The target was an anti-anti-sigma factor from Planctomicrobium piriforme, or possibly one domain of it.

Target sequence: MTGMQSSFFEVQQHGDVALLVLTPDRMTEEENLEQLDRDWVALTDTYQIRHIVLDLSAVQYMTSAAIAKLIALHRRLVRNEGQLVLCSLQPEVTGTLATSHLLSYFKVAGTPAEALALYA

Starting minibinder sequence: MNSEEIEELIEKLIDKYLTQPDGPPNLLDEIKEIDENYDLTDEEMEKLAIAYFKFVEEWPEIIKERN

Every structure and outcome here was predicted by computer, and none was tested at the bench.

## Round 1: M45A

With M45A in place, predicted binding was weaker than for the starting design, our first reference. The swap cut Met45, in the binder's third helix, down to a methyl group. Neither version could be placed reliably on the target, so there were no contacts to explain the drop. We kept the methionine.

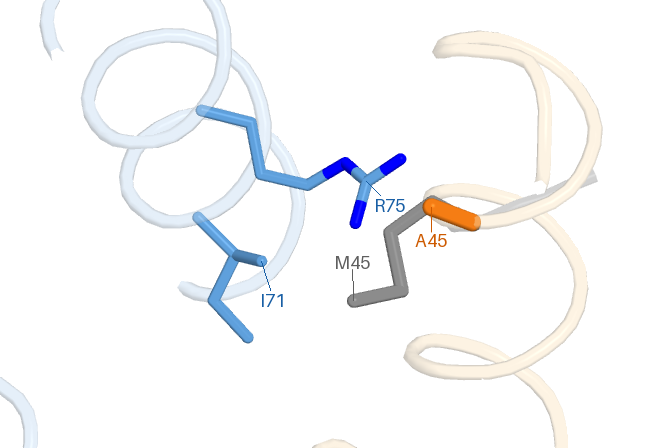
The M45A swap is shown near target Ile71 and Arg75, with the old side chain gray, the new one orange and target residues blue. Only one of the repeated predictions is pictured each time, with dashes for its possible hydrogen bonds; the discussion ignores those that don't recur across predictions.

## Round 2: D42M+F53V

Engineered into the reference, D42M+F53V was predicted to loosen binding. Both positions lay in the third helix, where one swap removed a negative charge and the other replaced an aromatic ring with a short, branched side chain. The binder's placement was again uncertain, and we could not apportion the loss. Neither swap was kept.

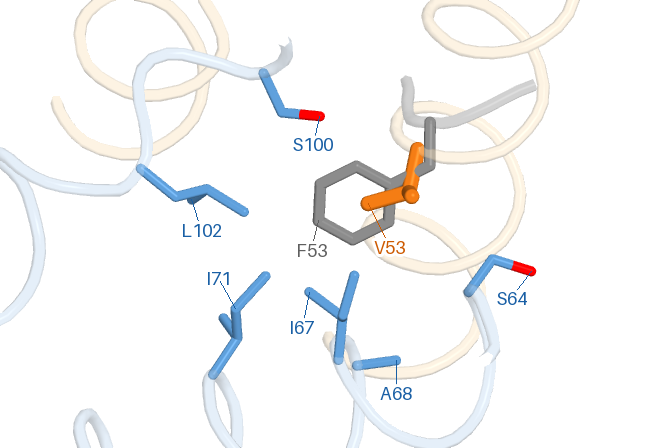
F53V is shown with target Ser64, Ile67, Ala68, Ile71, Ser100 and Leu102.

## Round 3: F53L

After F53L, the binder showed a predicted gain in affinity over the reference. Where the phenylalanine version had no dependable binding mode, this one settled onto the target, with its Leu53 against target Ser64 and Ile67. Leucine is still hydrophobic, but it is smaller than phenylalanine and better suited to a helix than valine, so it plausibly let the third helix sit close to the surface. This design became the reference.

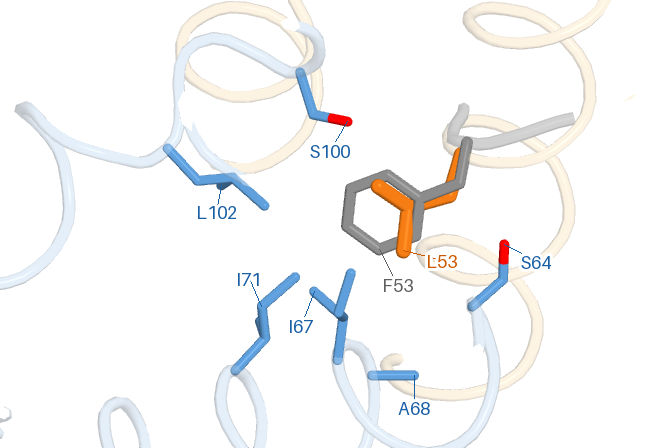
F53L is shown with target Ser64, Ile67, Ala68, Ile71, Ser100 and Leu102.

## Round 4: L40Y+M45E

Carrying L40Y+M45E, the binder was predicted to bind far worse than the reference. Both of the original residues had engaged target Arg75: Leu40, in the loop before the third helix, through a backbone hydrogen bond, and Met45 by lying against it. After the swaps, no convincing complex emerged.

A glutamate near an arginine might sound attractive, but arginine also has a hydrocarbon stem that methionine can cover. Losing that cover, or disturbing the loop with tyrosine, could have done the damage. We dropped the pair.

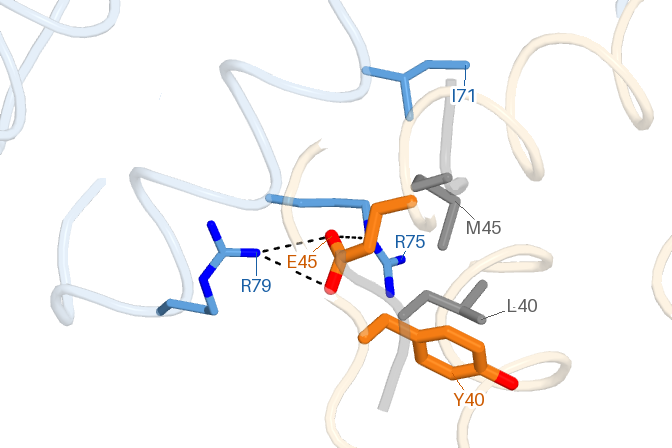
L40Y+M45E is shown with target Ile71, Arg75 and Arg79.

## Round 5: L28N+E46W

The L28N+E46W variant was expected to bind much more weakly than the reference. Leu28, in the binder's second helix, had rested on target Tyr105. Glu46, in the third, had lain across target Ala68, Lys69 and Ala72, forming a salt bridge with the lysine while sitting close to the like charges of target Glu34 and Asp37.

The variant had no trustworthy position on the target. Asparagine may have been too polar to replace leucine, or tryptophan too bulky for its site. The reference stood.

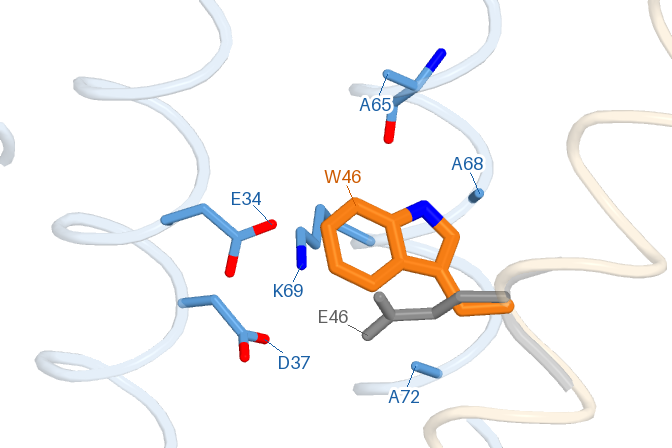
E46W is shown with the variant laid onto the earlier design's pose, beside target Glu34, Asp37, Ala65, Ala68, Lys69 and Ala72.

## Round 6: P24V+P25L

With P24V+P25L in place, modelled binding was stronger than for the reference. Both prolines, at the start of the second helix, had only grazed target His101. Val24 did the same, but Leu25 made real contact with it.

The interface also shifted. Binder Asp35 and Asp39 gained salt bridges to target Arg79, and binder Tyr52 gained a hydrogen bond to the backbone of target Ser100. Meanwhile, binder Leu27, Leu28 and Ile31 came away from target Leu102, Tyr105 and Ile71, respectively. Removing the rigid prolines may have let the helix reseat itself, so the gain need not have been local. Both swaps went into the new reference.

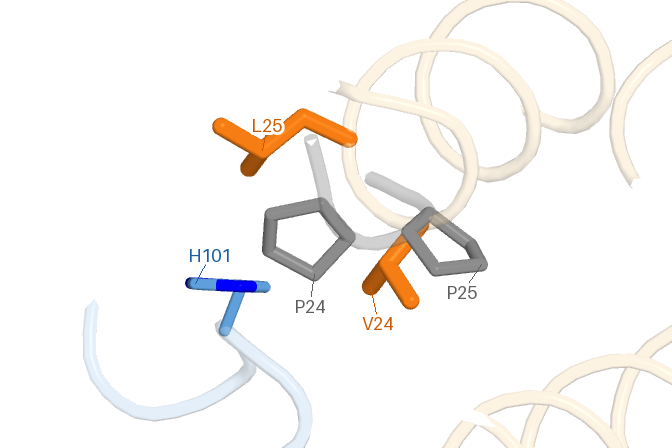
P24V+P25L is shown beside target His101.

## Round 7: D42S+E46F

Introducing D42S+E46F was predicted to loosen binding sharply. Binder Asp42 had formed salt bridges with target Arg75 and Arg76, which the neutral Ser42 scarcely reached. Binder Phe46 lay against target Ala68 and Lys69, but gave up the glutamate's salt bridge to that lysine.

Stripping both acids from a positively charged stretch of the target probably cost more than the ring could return, although their separate shares were unknown. We kept neither swap.

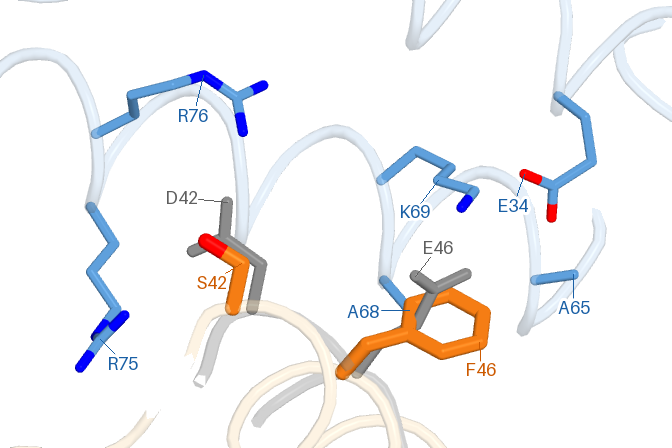
D42S+E46F is shown with target Glu34, Ala65, Ala68, Lys69, Arg75 and Arg76.

## Round 8: A49Y+V56H

After A49Y+V56H, the prediction was a loss in affinity relative to the reference. In the third helix, Ala49 had sat against target Ala68, whereas the much larger Tyr49 met target Ile71. Binder His56 retained valine's contacts with target Thr99 and Ser100 and added a hydrogen bond to the Thr99 backbone.

Other contacts appeared too, including a salt bridge from binder Asp42 to target Arg79, but binder Asp35 and Asp39 lost their bridges to that arginine. Perhaps the added bulk nudged the binder out of its preferred position. The pair was set aside.

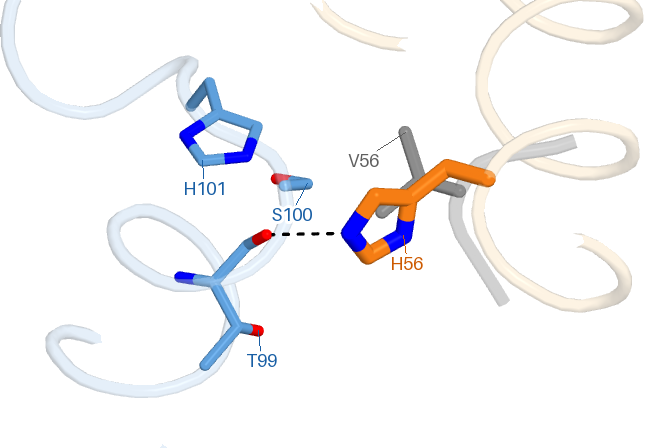
V56H is shown with target Thr99, Ser100 and His101.

## Round 9: L53A

Carrying L53A, the binder was computed to bind far worse than the reference. Binder Leu53 had filled the space beside target Ser64 and Ile67, and with alanine there, the complex could no longer be modelled with confidence.

This single swap gave us a clean comparison. Leucine had now outperformed both a larger and a smaller residue, which suggested a hydrophobic site that was particular about size and shape. Leu53 stayed.

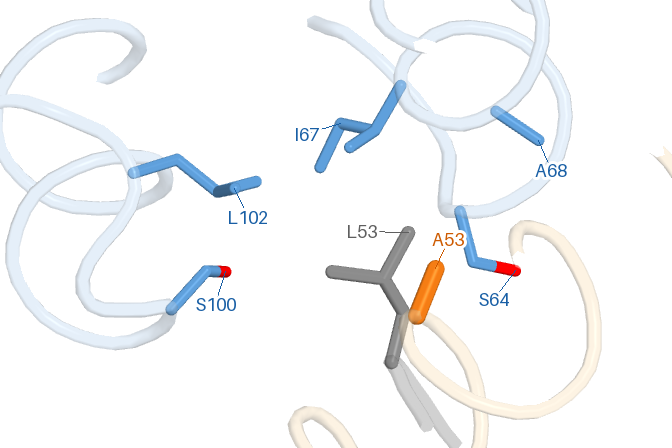
L53A is shown with target Ser64, Ile67, Ala68, Ser100 and Leu102.

## Round 10: L40E+K54R

The L40E+K54R variant was predicted to show much weaker binding than the reference, and it lost its defined placement. Binder Lys54, in the third helix, had made no consistent contact, and arginine preserved its charge. Suspicion therefore leaned toward the loop, where Leu40 had made its backbone hydrogen bond with target Arg75.

Glutamate has the same backbone atoms, but the leucine side chain may have helped hold them in position. That remained an inference, and both swaps were discarded.

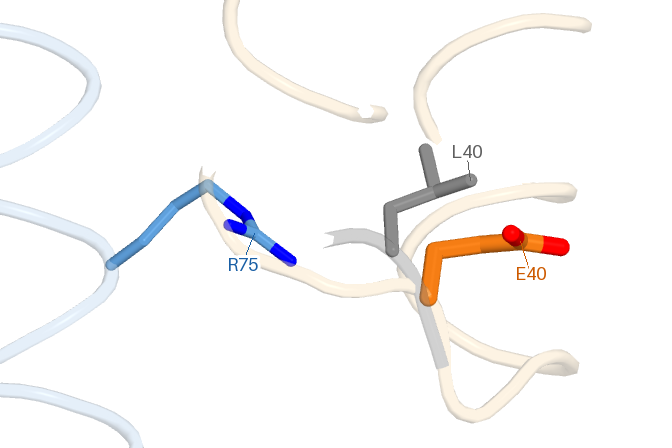
L40E is shown beside target Arg75.

## Round 11: N67Q

With N67Q in place, predicted binding was about the same as for the reference. This was the binder's C-terminal residue, and neither asparagine nor glutamine engaged the target in a lasting way. Lengthening an amide side chain away from the interface would be expected to matter little. We retained Asn67.

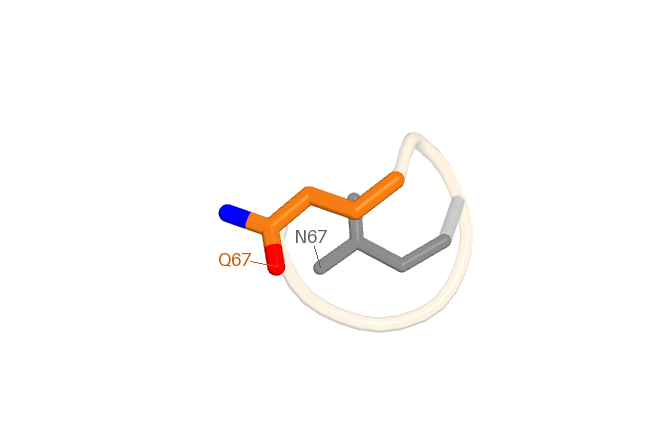
N67Q is shown with no target residue close enough to be drawn.

## Round 12: E46M

Built into the reference, E46M tightened predicted binding. Binder Glu46 had been a compromise, attracted to target Lys69 but close to the negative charge of target Glu34. Met46 gave up the salt bridge, escaped the repulsion, and stretched across target Ala68, Lys69 and Ala72. Binder Asp42 also drew in against target Arg76.

The salt bridge was thus dispensable, and a flexible, nonpolar chain seemed to suit the two alanines and the lysine's stem. Tryptophan and phenylalanine here had each come with a second swap, so either those partners or the rigid rings could explain the earlier losses. Met46 joined the reference.

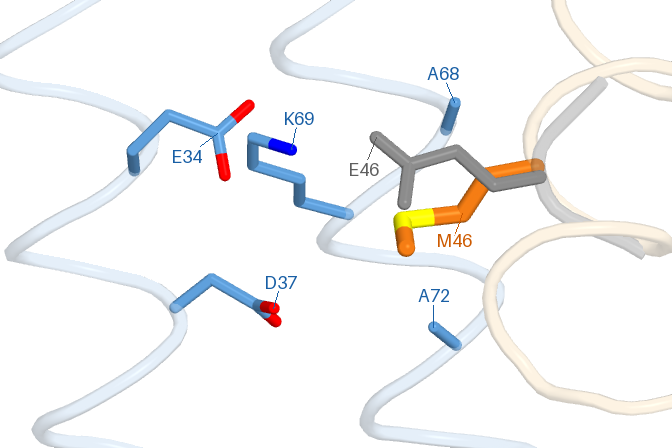
E46M is shown with target Glu34, Asp37, Ala68, Lys69 and Ala72.

## Round 13: I10F+L28F

After I10F+L28F, the binder showed a modelled loss in affinity. Position 10, in its first helix, stayed clear of the target either way. Binder Leu28 had only brushed target Ser100 and His101, while Phe28 pressed against His101, Leu102 and Tyr105. Binder Met45 also reached target Ile71, though binder Val56 lost touch with target Thr99.

The contacts alone did not explain the decline. Either ring might have strained the binder's own fold, and we carried neither forward.

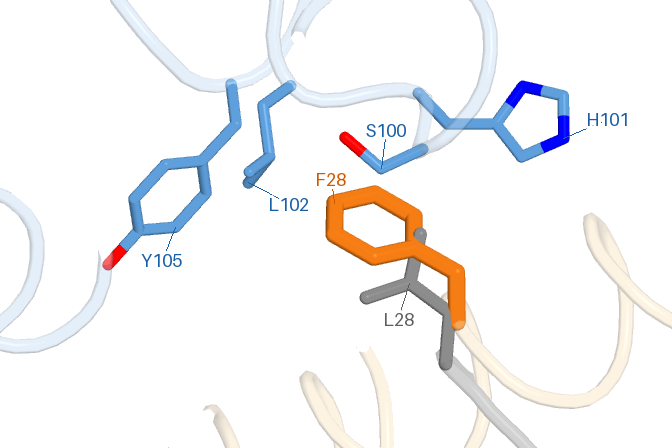
L28F is shown with target Ser100, His101, Leu102 and Tyr105.

## Round 14: Y52F+K54D

Carrying Y52F+K54D, the binder was expected to bind far worse than the reference. In the third helix, Phe52 still lay against target Ser100, but without tyrosine's hydroxyl it lost the hydrogen bond to that residue's backbone. Binder Asp54 made a hydrogen bond to target Ser64, where lysine had offered nothing steady. Binder Val24 and Met45 also gained contact with target His101 and Ile71, respectively.

Those additions did not save the variant. The missing hydroxyl was the likelier cause, though it was not tested alone. The reference was unchanged.

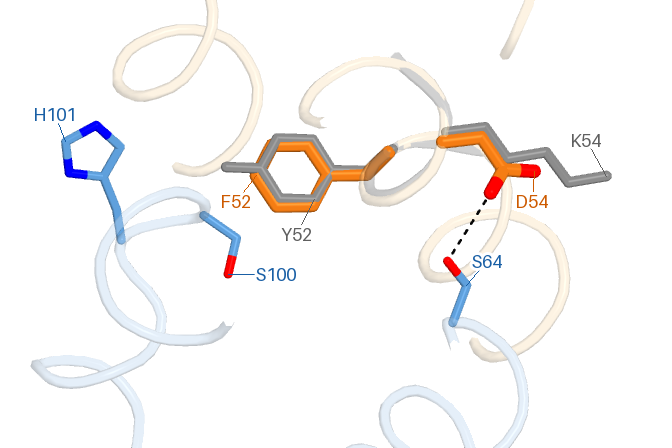
Y52F+K54D is shown with target Ser64, Ser100 and His101.

## Round 15: L28M+L40F

The L28M+L40F variant was predicted to bind much more weakly than the reference, and its position on the target became uncertain. Binder Leu28 had been just skimming target Ser100 and His101, while Leu40 had supplied the backbone hydrogen bond with target Arg75.

Tyrosine, glutamate and now phenylalanine at position 40 had each accompanied the same collapse. All came with partner swaps, but the pattern suggested that the loop needed leucine's shape, and that being hydrophobic was not enough. Both leucines stayed.

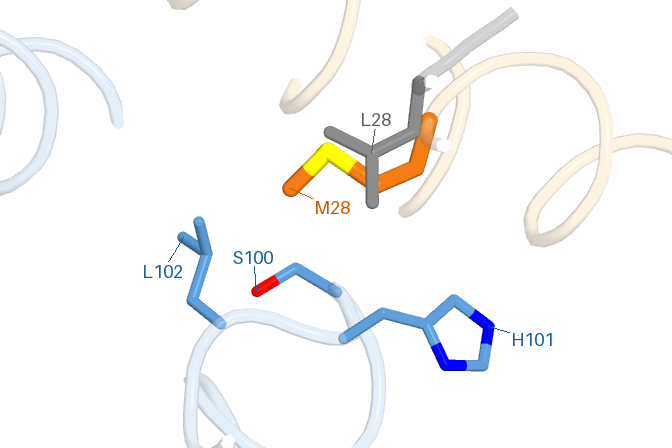
L28M is shown with target Ser100, His101 and Leu102.

## Round 16: E57P+P60Y

With E57P+P60Y in place, computed binding was stronger than for the reference. Both positions lay late in the third helix. Residue 57 had no stable contact before or after, and Tyr60 only lightly touched target Thr99 and His101, which Pro60 had not engaged. Binder Val56 actually lost its contact with Thr99.

These small changes did not account for the gain. Moving a proline may have reshaped that end of the helix. The pair was adopted together.

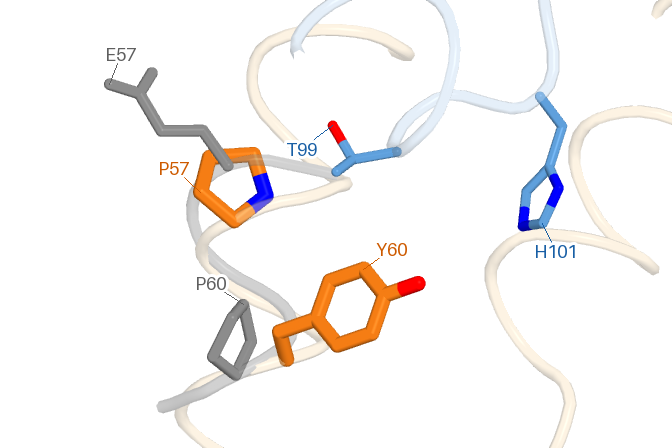
E57P+P60Y is shown with target Thr99 and His101.

## Round 17: I50E+K54D

Engineered into the reference, I50E+K54D was predicted to tighten binding. In the third helix, Ile50 had rested on target Ala65 and Ala68, and Glu50 instead lay along Ser64 and Ala65. Binder Asp54 turned lysine's marginal contact with Ser64 into a hydrogen bond. Nearby, binder Ala49 gained contact with target Ile71, and binder Leu53 with target Leu102.

Ser64 sits near the start of a target helix, where acidic partners are often welcome, and the new arrangement may have seated the binder more snugly. K54D had made the same hydrogen bond in round 14, which strengthened the suspicion against Y52F there. Both swaps were kept, with the credit shared.

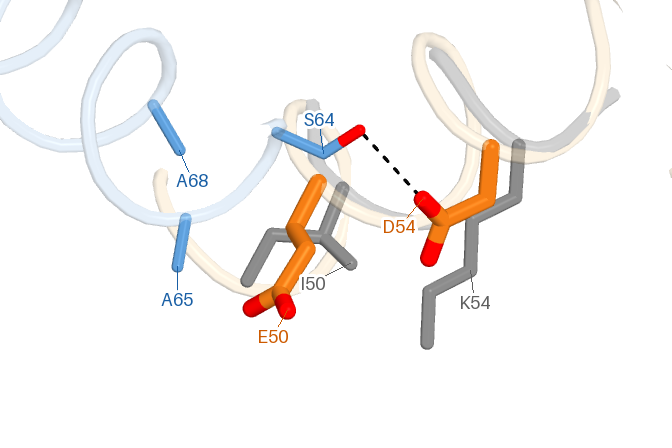
I50E+K54D is shown with target Ser64, Ala65 and Ala68.

## What the predictions favored

The best design overall came from round 17 and carried P24V+P25L+E46M+I50E+F53L+K54D+E57P+P60Y. It was predicted to bind far better than the starting design, with a confidently modelled interface.

Final sequence: MNSEEIEELIEKLIDKYLTQPDGVLNLLDEIKEIDENYDLTDEEMMKLAEAYLDFVPEWYEIIKERN

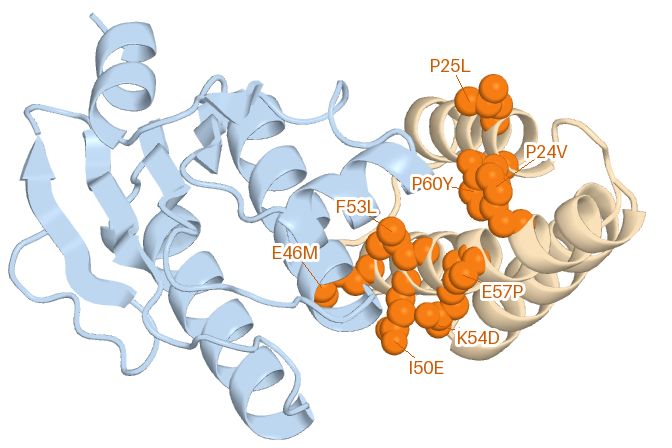
The whole final complex is shown with the target pale blue, the binder pale orange and the side chains that differ from the start as orange spheres.

The predictions favored a binder whose third helix laid nonpolar side chains of modest size along the target. Leu53 was the clearest case, fitting against target Ser64, Ile67 and Leu102. Small Ala49 faced target Ala68 and Ile71, and flexible Met46 spanned target Asp37, Ala68, Lys69 and Ala72.

Around that center, the favored chemistry was largely polar. Binder Asp35, Asp39 and Asp42 answered the target's cluster of Arg75, Arg76 and Arg79, with Met45 and the Leu40 backbone also holding Arg75. Binder Glu50 and Asp54 met the region around target Ser64. At the target's Ser100 and His101, the binder offered Tyr52 with its hydrogen-bonding hydroxyl, along with hydrophobic Val56 and Leu25.

The single swaps argued against alanine or phenylalanine at binder position 53, alanine at 45, and an acid at 46, close to the target's own acids. Less directly, the paired swaps warned against replacing Leu40, neutralizing Asp42, removing the Tyr52 hydroxyl, or adding aromatic bulk at 46 or 49. Extra contacts alone did not guarantee stronger predicted binding, and the models favored side chains whose size and charge suited their particular patch of the target.